# Mutating a minibinder against a Photorhabdus protein

The starting design is an 82-residue minibinder that lays a helix, two strands and nearby loops against a protein, or possibly one domain of a protein, from Photorhabdus luminescens subsp. laumondii TTO1. All structures are models, and their effects on binding are computed, not measured.

Target: MKTGIFTPYIPKDAISCVQYLRDDEGNDWYQIQEKFLEETIKFTFNKDGVITSISKDISSLFPIHLSVAELAPEDVPTEIIITDGWFFDGEKIIKRIYTLEEQRQQEKNQKSEKMIAANEVIQPLQDAIDLGIATNKEKALLLEWKRYRVSLNRIDTSLASEIIWPEQPK

Starting design: MRKVFDGEIEGKHIVAYQEEKRLITERGRPLYLYRLTAYMDGKEYVNSAKLNHELDRNTIVNKIIRLVKGRGSSWKLVSELQ

Predicted complex (target, then binder):
């Protein structure tokens, strides 16, 4: 099965703590999950076919601005969960091989995005420290995020080696 | 163990906690092992798996909705008691 692109919406009986999605064919995300087969591999993909998340368990996916499809396990590459560059053409999963320069650019962009996200978390925590009003929880969290940001900044995306991204704090 | 949900869906109160572990694959990619524990109607349920992505709040809520509706085949009842 394959869906349209899911976008946020508010149904008549919406639960206030729940984000609802509806695809461009009118299917509600929480309802359509029952139509997927249990033994298939489900995955999300964007309008360009780029596969983003993958699971045998449909409940592990949340396809905001994405489509969902399923394939039999024999039609899904075994390395799909541990590698990047997988695309859905509407029927099959295919691998796109990027040049080294394309890979470097993708990694550079990814580093930049992660740095921006880290700075957005760190700034208000640092403000609380600077004002002398930080809680012990905020102090501990700031330390974890600063260590993360230092590790990110030290990553050299210009090298031909594989990048191991540091784990984001919780 | 971290509390990731405490609320009401369709008249049922659910409290859920998450344990998560990040592993690095042989190809250098992160994998996320998670274990969700949910308490509903005096029962304890567990949902665990391995993902290529982090489990965010919307996904946790999705799994809880399926548990509430009796459609959570990936949830396993581990305790019925108080």
């Amino acid at each position: 099965m394959k869906t349209g692109i899911f976008t946020p919406y508010i149904p008549k009986d919406a639960i206030s703590c729940v984000q609802y999605l509806r695809d461009d064919e009118g299917n509600d995300w929480y309802q359509i999950q029952e139509k997927f087969l249990e033994e298939t591999i489900k995955f999300t993909f964007n309008k360009d076919g780029v596969i983003t998340s993958i699971s045998k368990d449909i409940s592990s996916l949340f396809p905001i601005h994405l489509s969902v499809a399923e394939l039999a396990p024999e039609d899904v590459p075994t390395e799909i969960i541990i590698t990047d560059g997988w695309f859905f053409d509407g029927e099959k999963i295919i691998k796109r091989i990027y040049t080294l320069e394309e890979q470097r650019q993708q990694e550079k962009n990814q580093k930049s995005e992660k740095m921006i996200a880290a700075n957005e978390v760190i700034q208000p925590l640092q403000d609380a420290i600077d004002l002398g009003i930080a809680t012990n929880k905020e102090k501990a969290l700031l330390l974890e995020w600063k260590r993360y940001r230092v590790s990110l900044n030290r990553i050299d995306t210009s090298l031909a080696s594989e990048i191991i991204w540091p784990e984001q704090p919780k | 163990m971290r509390k990731v949900f405490d609320g009401e869906i369709e008249g049922k109160h659910i409290v859920a906690y998450q344990e998560e572990k990040r592993l690095i694959t042989e190809r250098g990619r992160p994998l996320y092992l998670y274990r969700l524990t949910a308490y509903m109607d005096g029962k304890e349920y567990v949902n665990s798996a391995k993902l290529n992505h982090e489990l965010d709040r919307n996904t946790i809520v999705n799994k809880i909705i399926r548990l509430v509706k009796g459609r959570g085949s990936s949830w396993k009842l581990v305790s019925e008691l108080q």

From the binder's helix, Asn62 and Lys63 make polar contacts with target Gln33, Asp57, Ser59 and Ser60. In the preceding loop, binder Asn52 and His53 hydrogen-bond to the target's backbone. Binder Thr25, Arg27, Arg29 and Leu31 cover the target's stretch from Ile81 to Asp84. Each variant mutates the binder and is compared with the working design, the best one so far.

## Asn62Arg

Asn62Arg is predicted to weaken binding greatly. The asparagine rests against target Tyr30 and hydrogen-bonds to target Gln33 and the Ser59 backbone. Arginine keeps only the tyrosine contact, probably because it is too long to reproduce those bonds. New contacts from nearby binder residues do not compensate.

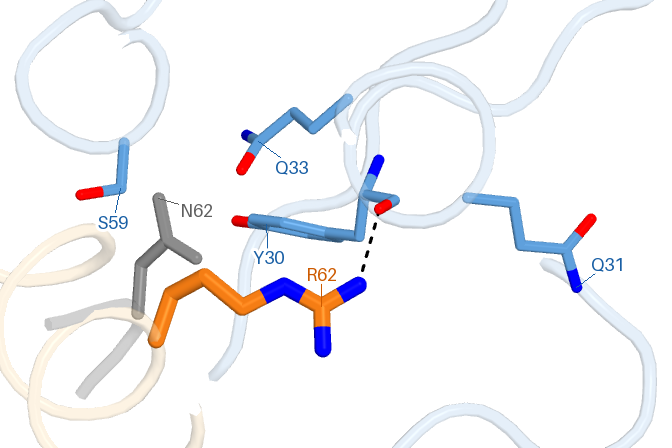
Asn62Arg overlaid near target Tyr30, Gln33 and Ser59, with the old side chain gray, the new one orange and target residues blue. In every panel, a dashed line is a polar contact in that particular model; some don't hold up in repeat predictions, and the text doesn't count them.

## Ile65Val

Ile65Val leaves predicted binding about the same and is not kept. Shortening this helix residue nearly removes its contact with target Val18, which suggests that the contact contributes little.

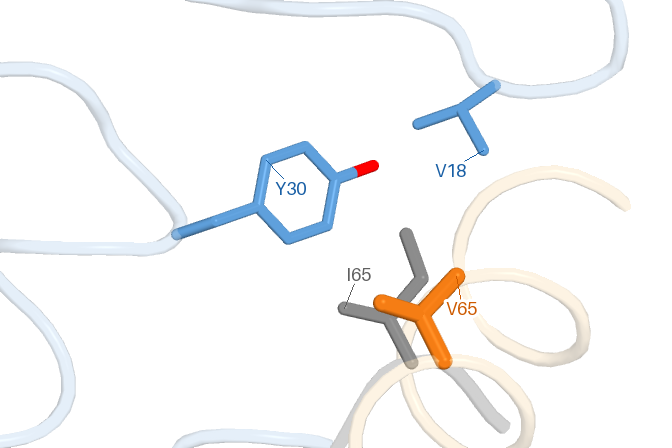
Ile65Val beside target Val18 and Tyr30.

## Leu51His

The Leu51His variant ranks worse. On the fourth strand, histidine lies against target Ser60 as leucine does, and adds a hydrogen bond to it. However, binder Asn52 loses its bond to the backbone of target Ile54, which may be the more valuable of the two.

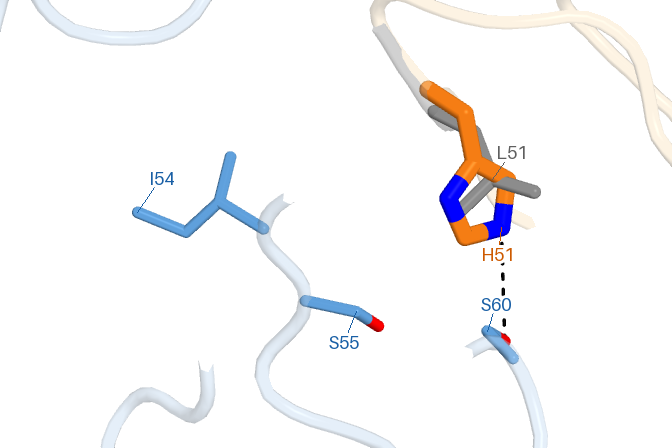
Leu51His with target Ile54, Ser55 and Ser60.

## Asn52Asp

Asn52Asp is predicted to impair binding. This loop position loses its hydrogen bond to the target's Ile54 backbone, and other binder residues lose contacts with target Ile82 and Thr83. Asparagine's side chain can donate a hydrogen bond, whereas charged aspartate only accepts, a plausible reason for the loss.

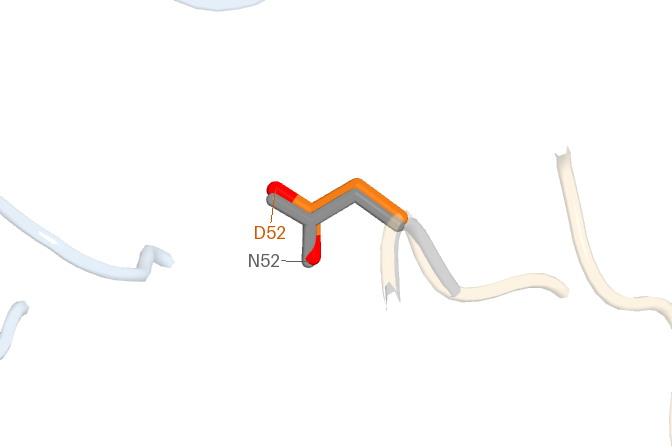
Asn52Asp, with the old binder superimposed on the new pose.

## Ile9Tyr

Ile9Tyr ranks about level with the working design and is set aside. The larger ring reaches from the first strand to rest on target Ile15, which isoleucine only grazes. An added contact need not improve a design.

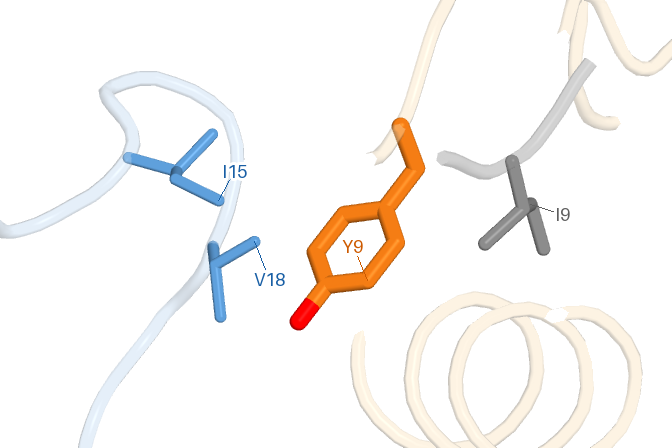
Ile9Tyr near target Ile15 and Val18.

## Val61Glu

The calculation disfavors Val61Glu. Both side chains only brush target Cys17 and Val18 from the helix, so the contacts do not explain the result.

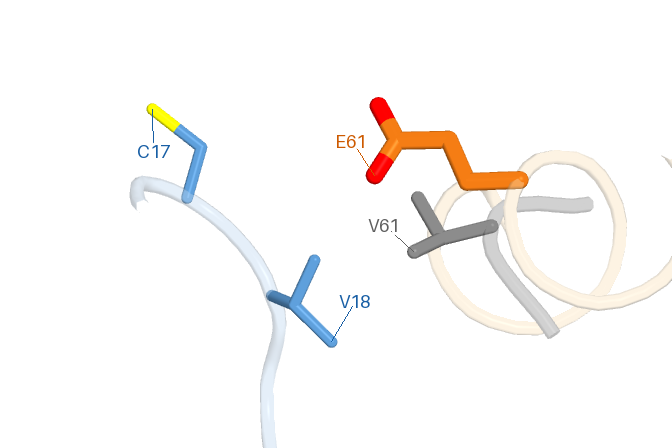
Val61Glu beside target Cys17 and Val18.

## Arg29Glu

Arg29Glu is a far poorer predicted binder. The arginine, on the third strand, lies along target Ile82, Thr83 and Asp84 and forms a salt bridge with the aspartate. With glutamate, the binder cannot be placed reliably, and repulsion between the two acidic groups is a likely cause.

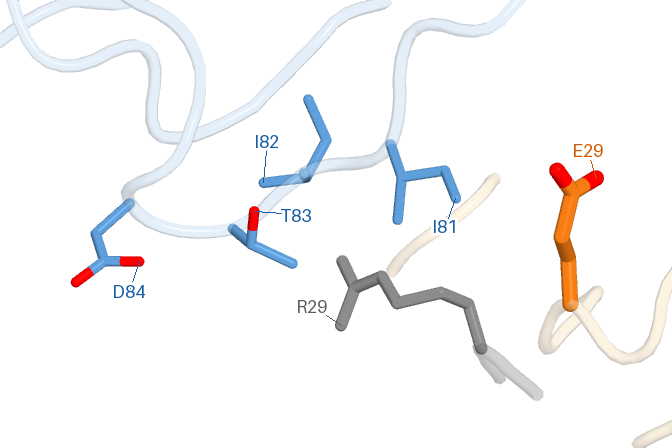
Arg29Glu with target Ile81 through Asp84.

## Asn62Leu

Asn62Leu ranks far worse, and the binder's placement becomes uncertain. Leucine is close to asparagine in size, but its side chain cannot hydrogen-bond to target Gln33 or Ser59. This suggests that the helix position needs polarity as well as fit.

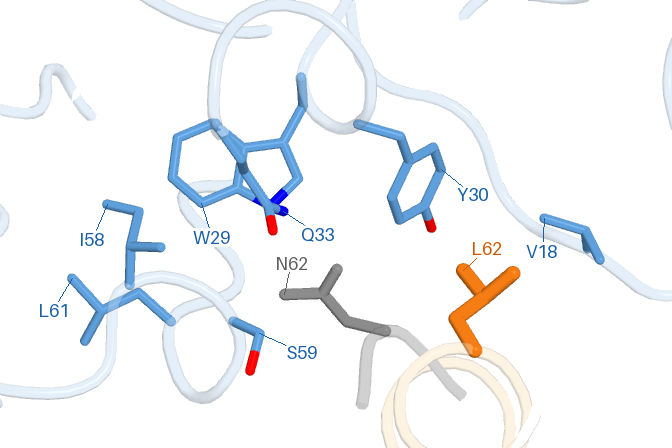
Asn62Leu among target residues including Tyr30, Gln33 and Ser59.

## Asn58Val

Asn58Val is predicted to impair binding severely. Near the start of the helix, asparagine sits against target Gln19 and Phe62, while the variant yields no dependable complex. Valine branches close to the backbone and may fit poorly here, though the cause is unresolved.

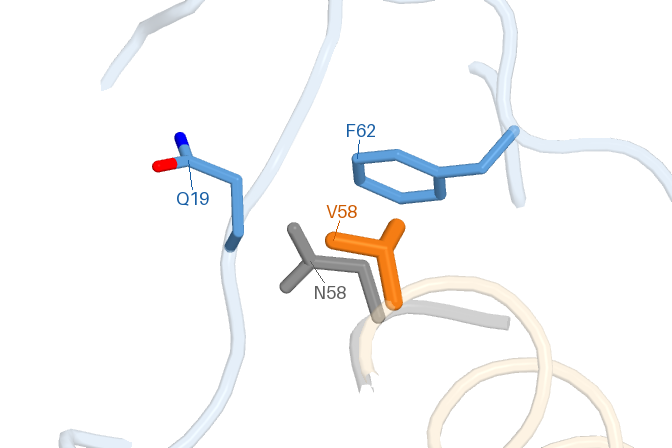
Asn58Val laid onto the earlier pose, beside target Gln19 and Phe62.

## Asn47Arg

Asn47Arg makes a poorer predicted binder. On the fourth strand, arginine turns a glancing contact with target Asp57 into a salt bridge. Yet the binder shifts: its Arg27 and Arg29 leave target Thr83, and Arg29 stops resting against target Asp84. These losses appear to outweigh the new charge pair.

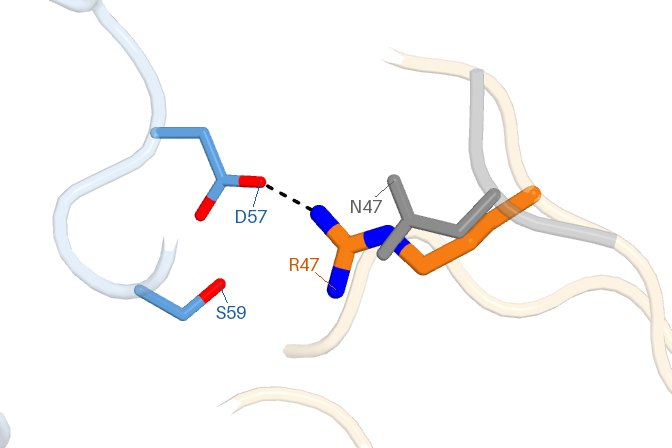
Asn47Arg with target Asp57 and Ser59.

## Arg29Pro

Predicted binding is essentially unchanged by Arg29Pro, which is not carried forward. Proline still touches target Asp84 but gives up the salt bridge and the contacts with target Ile82 and Thr83. The bridge thus seems dispensable, and glutamate's penalty here more likely comes from adding a negative charge.

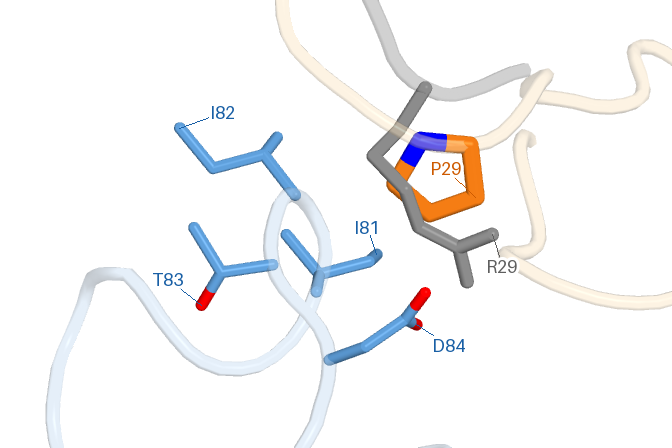
Arg29Pro alongside target Ile81 through Asp84.

## Asn62Ile

Asn62Ile is strongly disfavored by the calculation and gives no trustworthy pose. Like leucine, isoleucine offers no side-chain hydrogen bonds to target Gln33 or Ser59. Together with the arginine variant, this points to a need for a compact polar group.

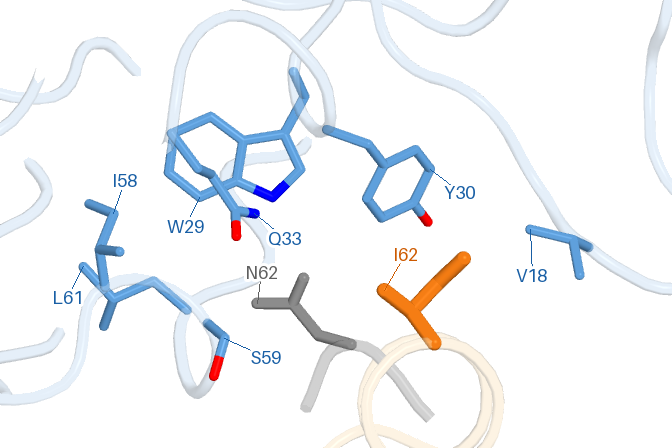
Asn62Ile with nearby target residues, including Tyr30, Gln33 and Ser59.

## Glu26Leu

Glu26Leu is predicted to weaken binding. The loop glutamate hardly reaches target Ile82, and leucine makes no consistent contact. So small a difference leaves the outcome unexplained.

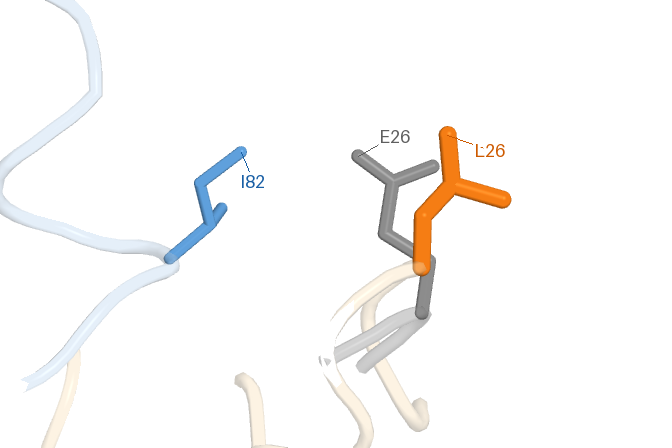
Glu26Leu near target Ile82.

## Arg57Pro

Arg57Pro is predicted to strengthen binding and becomes the working design. Arginine hydrogen-bonds to the backbone of target Cys17, whereas proline has no lasting target contact. Elsewhere, binder Asn52 settles against target Ser53 and Ile54, and binder Leu55 against target Ser60. Binder Asn62 loses its bond to target Ser59, and binder Ile65 leaves target Val18. Proline often suits the start of a helix, as here, and its rigidity may help position the preceding loop.

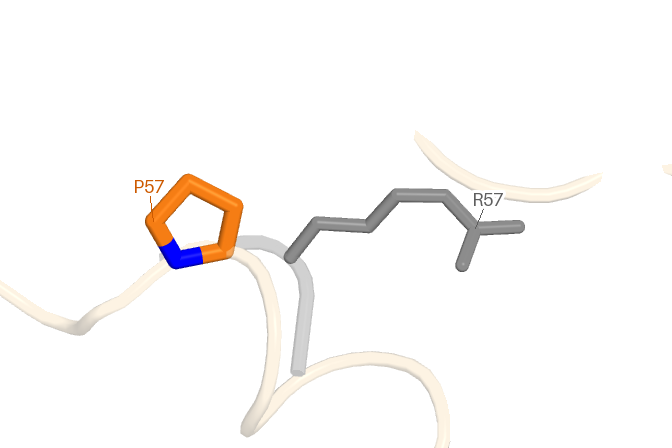
Arg57Pro, with the old binder superimposed on the new pose.

## Asn52Asp in the Arg57Pro background

With the proline in place, Asn52Asp ranks far worse. Asparagine now bonds to the backbone of target Thr52 and Ile54 and nestles against target Ser53, Ile54 and Ile81. Aspartate merely skims target Ile54 and Ile82, and the binder shifts, loosening the contacts of its Thr25 and Arg29. The penalty is larger than before, perhaps because more of the interface now depends on this residue.

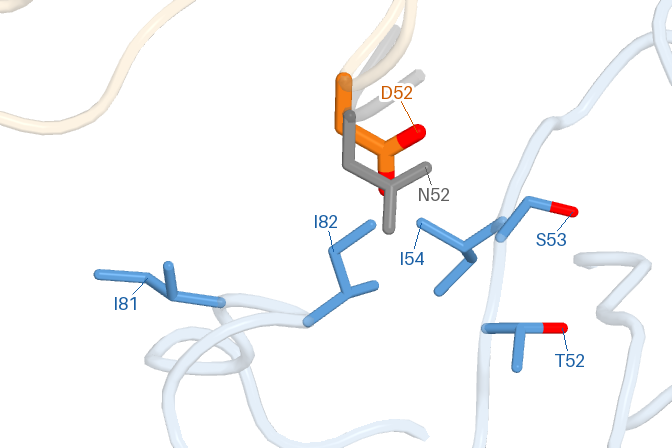
Asn52Asp with target Thr52, Ser53, Ile54, Ile81 and Ile82.

## Lys63Arg

Lys63Arg is predicted to weaken binding sharply. From the helix, lysine forms a salt bridge with target Asp57 and hydrogen bonds with target Ser59 and Ser60. Arginine preserves the charge, yet no reliable pose emerges. Its broad, flat end may not fit where lysine's small amino group does.

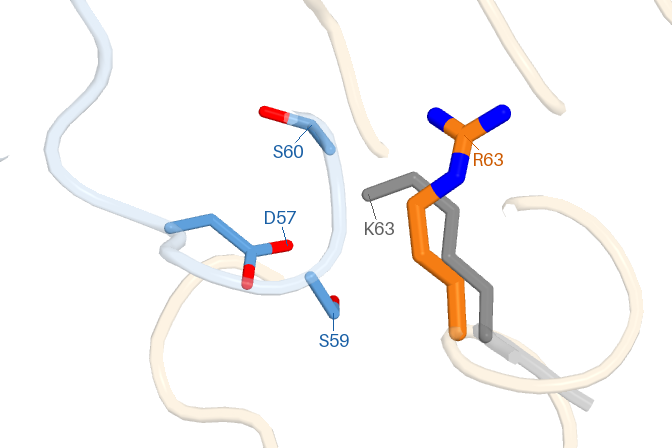
Lys63Arg beside target Asp57, Ser59 and Ser60.

## Arg71Ser

The Arg71Ser variant is a much poorer predicted binder. The loop arginine lies against target Glu34, while serine makes no persistent contact, and binder Asn52 also parts from target Ile81. A long, positive side chain probably suits this acidic spot.

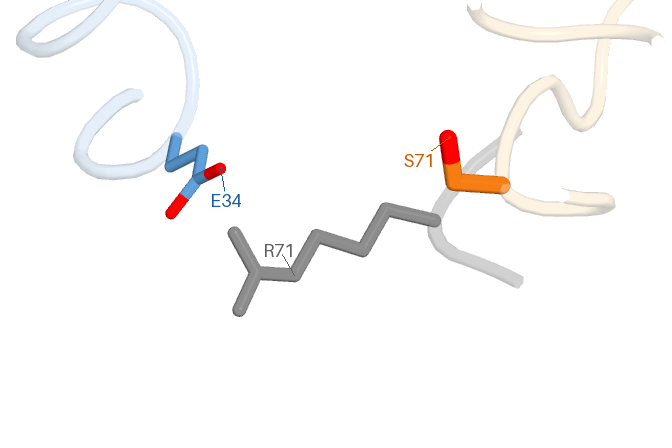
Arg71Ser near target Glu34.

## Lys50Ile

Lys50Ile is predicted to improve binding and joins Arg57Pro in the working design. Lysine on the fourth strand has no regular target partner, and isoleucine only just reaches target Ile81. Binder Leu31 gains a contact with target Ile82, while binder Thr59 loses one with target Ser60. Replacing a charge with a hydrocarbon may help the strands settle against the target's two isoleucines.

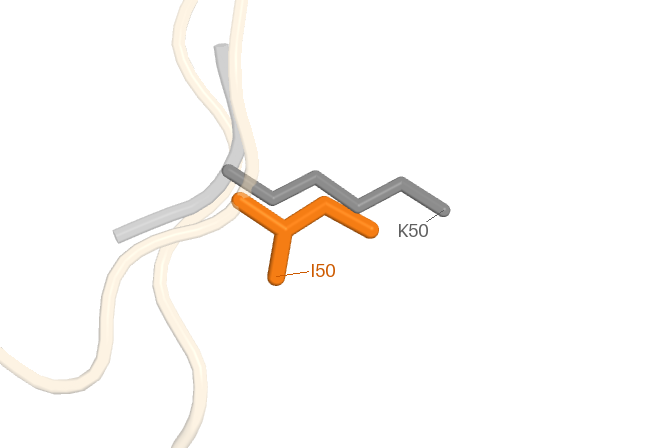
Lys50Ile in close-up.

## The design with Arg57Pro/Lys50Ile

The best design overall carries Arg57Pro/Lys50Ile. It ranks far better than the start, and its interface is modelled with confidence.

Final design: MRKVFDGEIEGKHIVAYQEEKRLITERGRPLYLYRLTAYMDGKEYVNSAILNHELDPNTIVNKIIRLVKGRGSSWKLVSELQ

Neither new side chain makes substantial target contact, so their benefit appears indirect. In the final model, binder Arg66 and Arg71 form salt bridges with target Glu34, binder Ser73 hydrogen-bonds to target Glu38, and the backbone of binder Arg27 bonds to target Gln110.

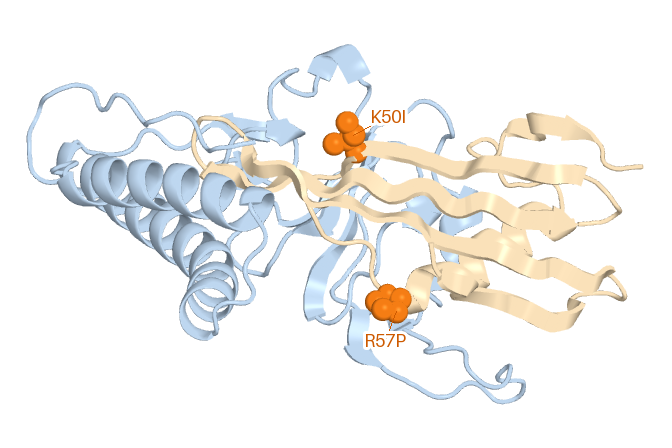
The final complex, with the target pale blue, the binder pale orange and the Arg57Pro/Lys50Ile side chains as orange spheres.

## What this target wants from a binder

The predictions favor closely fitted polar side chains at the binder's key positions: Asn52 against the target's Thr52 to Ile54 backbone, Asn58 by target Phe62, Asn62 by target Tyr30 and Gln33, and Lys63 among target Asp57, Ser59 and Ser60. They also favor binder Arg71 facing target Glu34, Pro57 at the start of the binder's helix, and nonpolar Ile50 near target Ile81.

They disfavor acidic residues at binder positions 29, 52 and 61, hydrophobic replacements at 26, 58 and 62, arginine at 62 or 63, and serine at 71. An added hydrogen bond or salt bridge, as at binder positions 51 and 47, is also disfavored where it comes at the expense of existing contacts.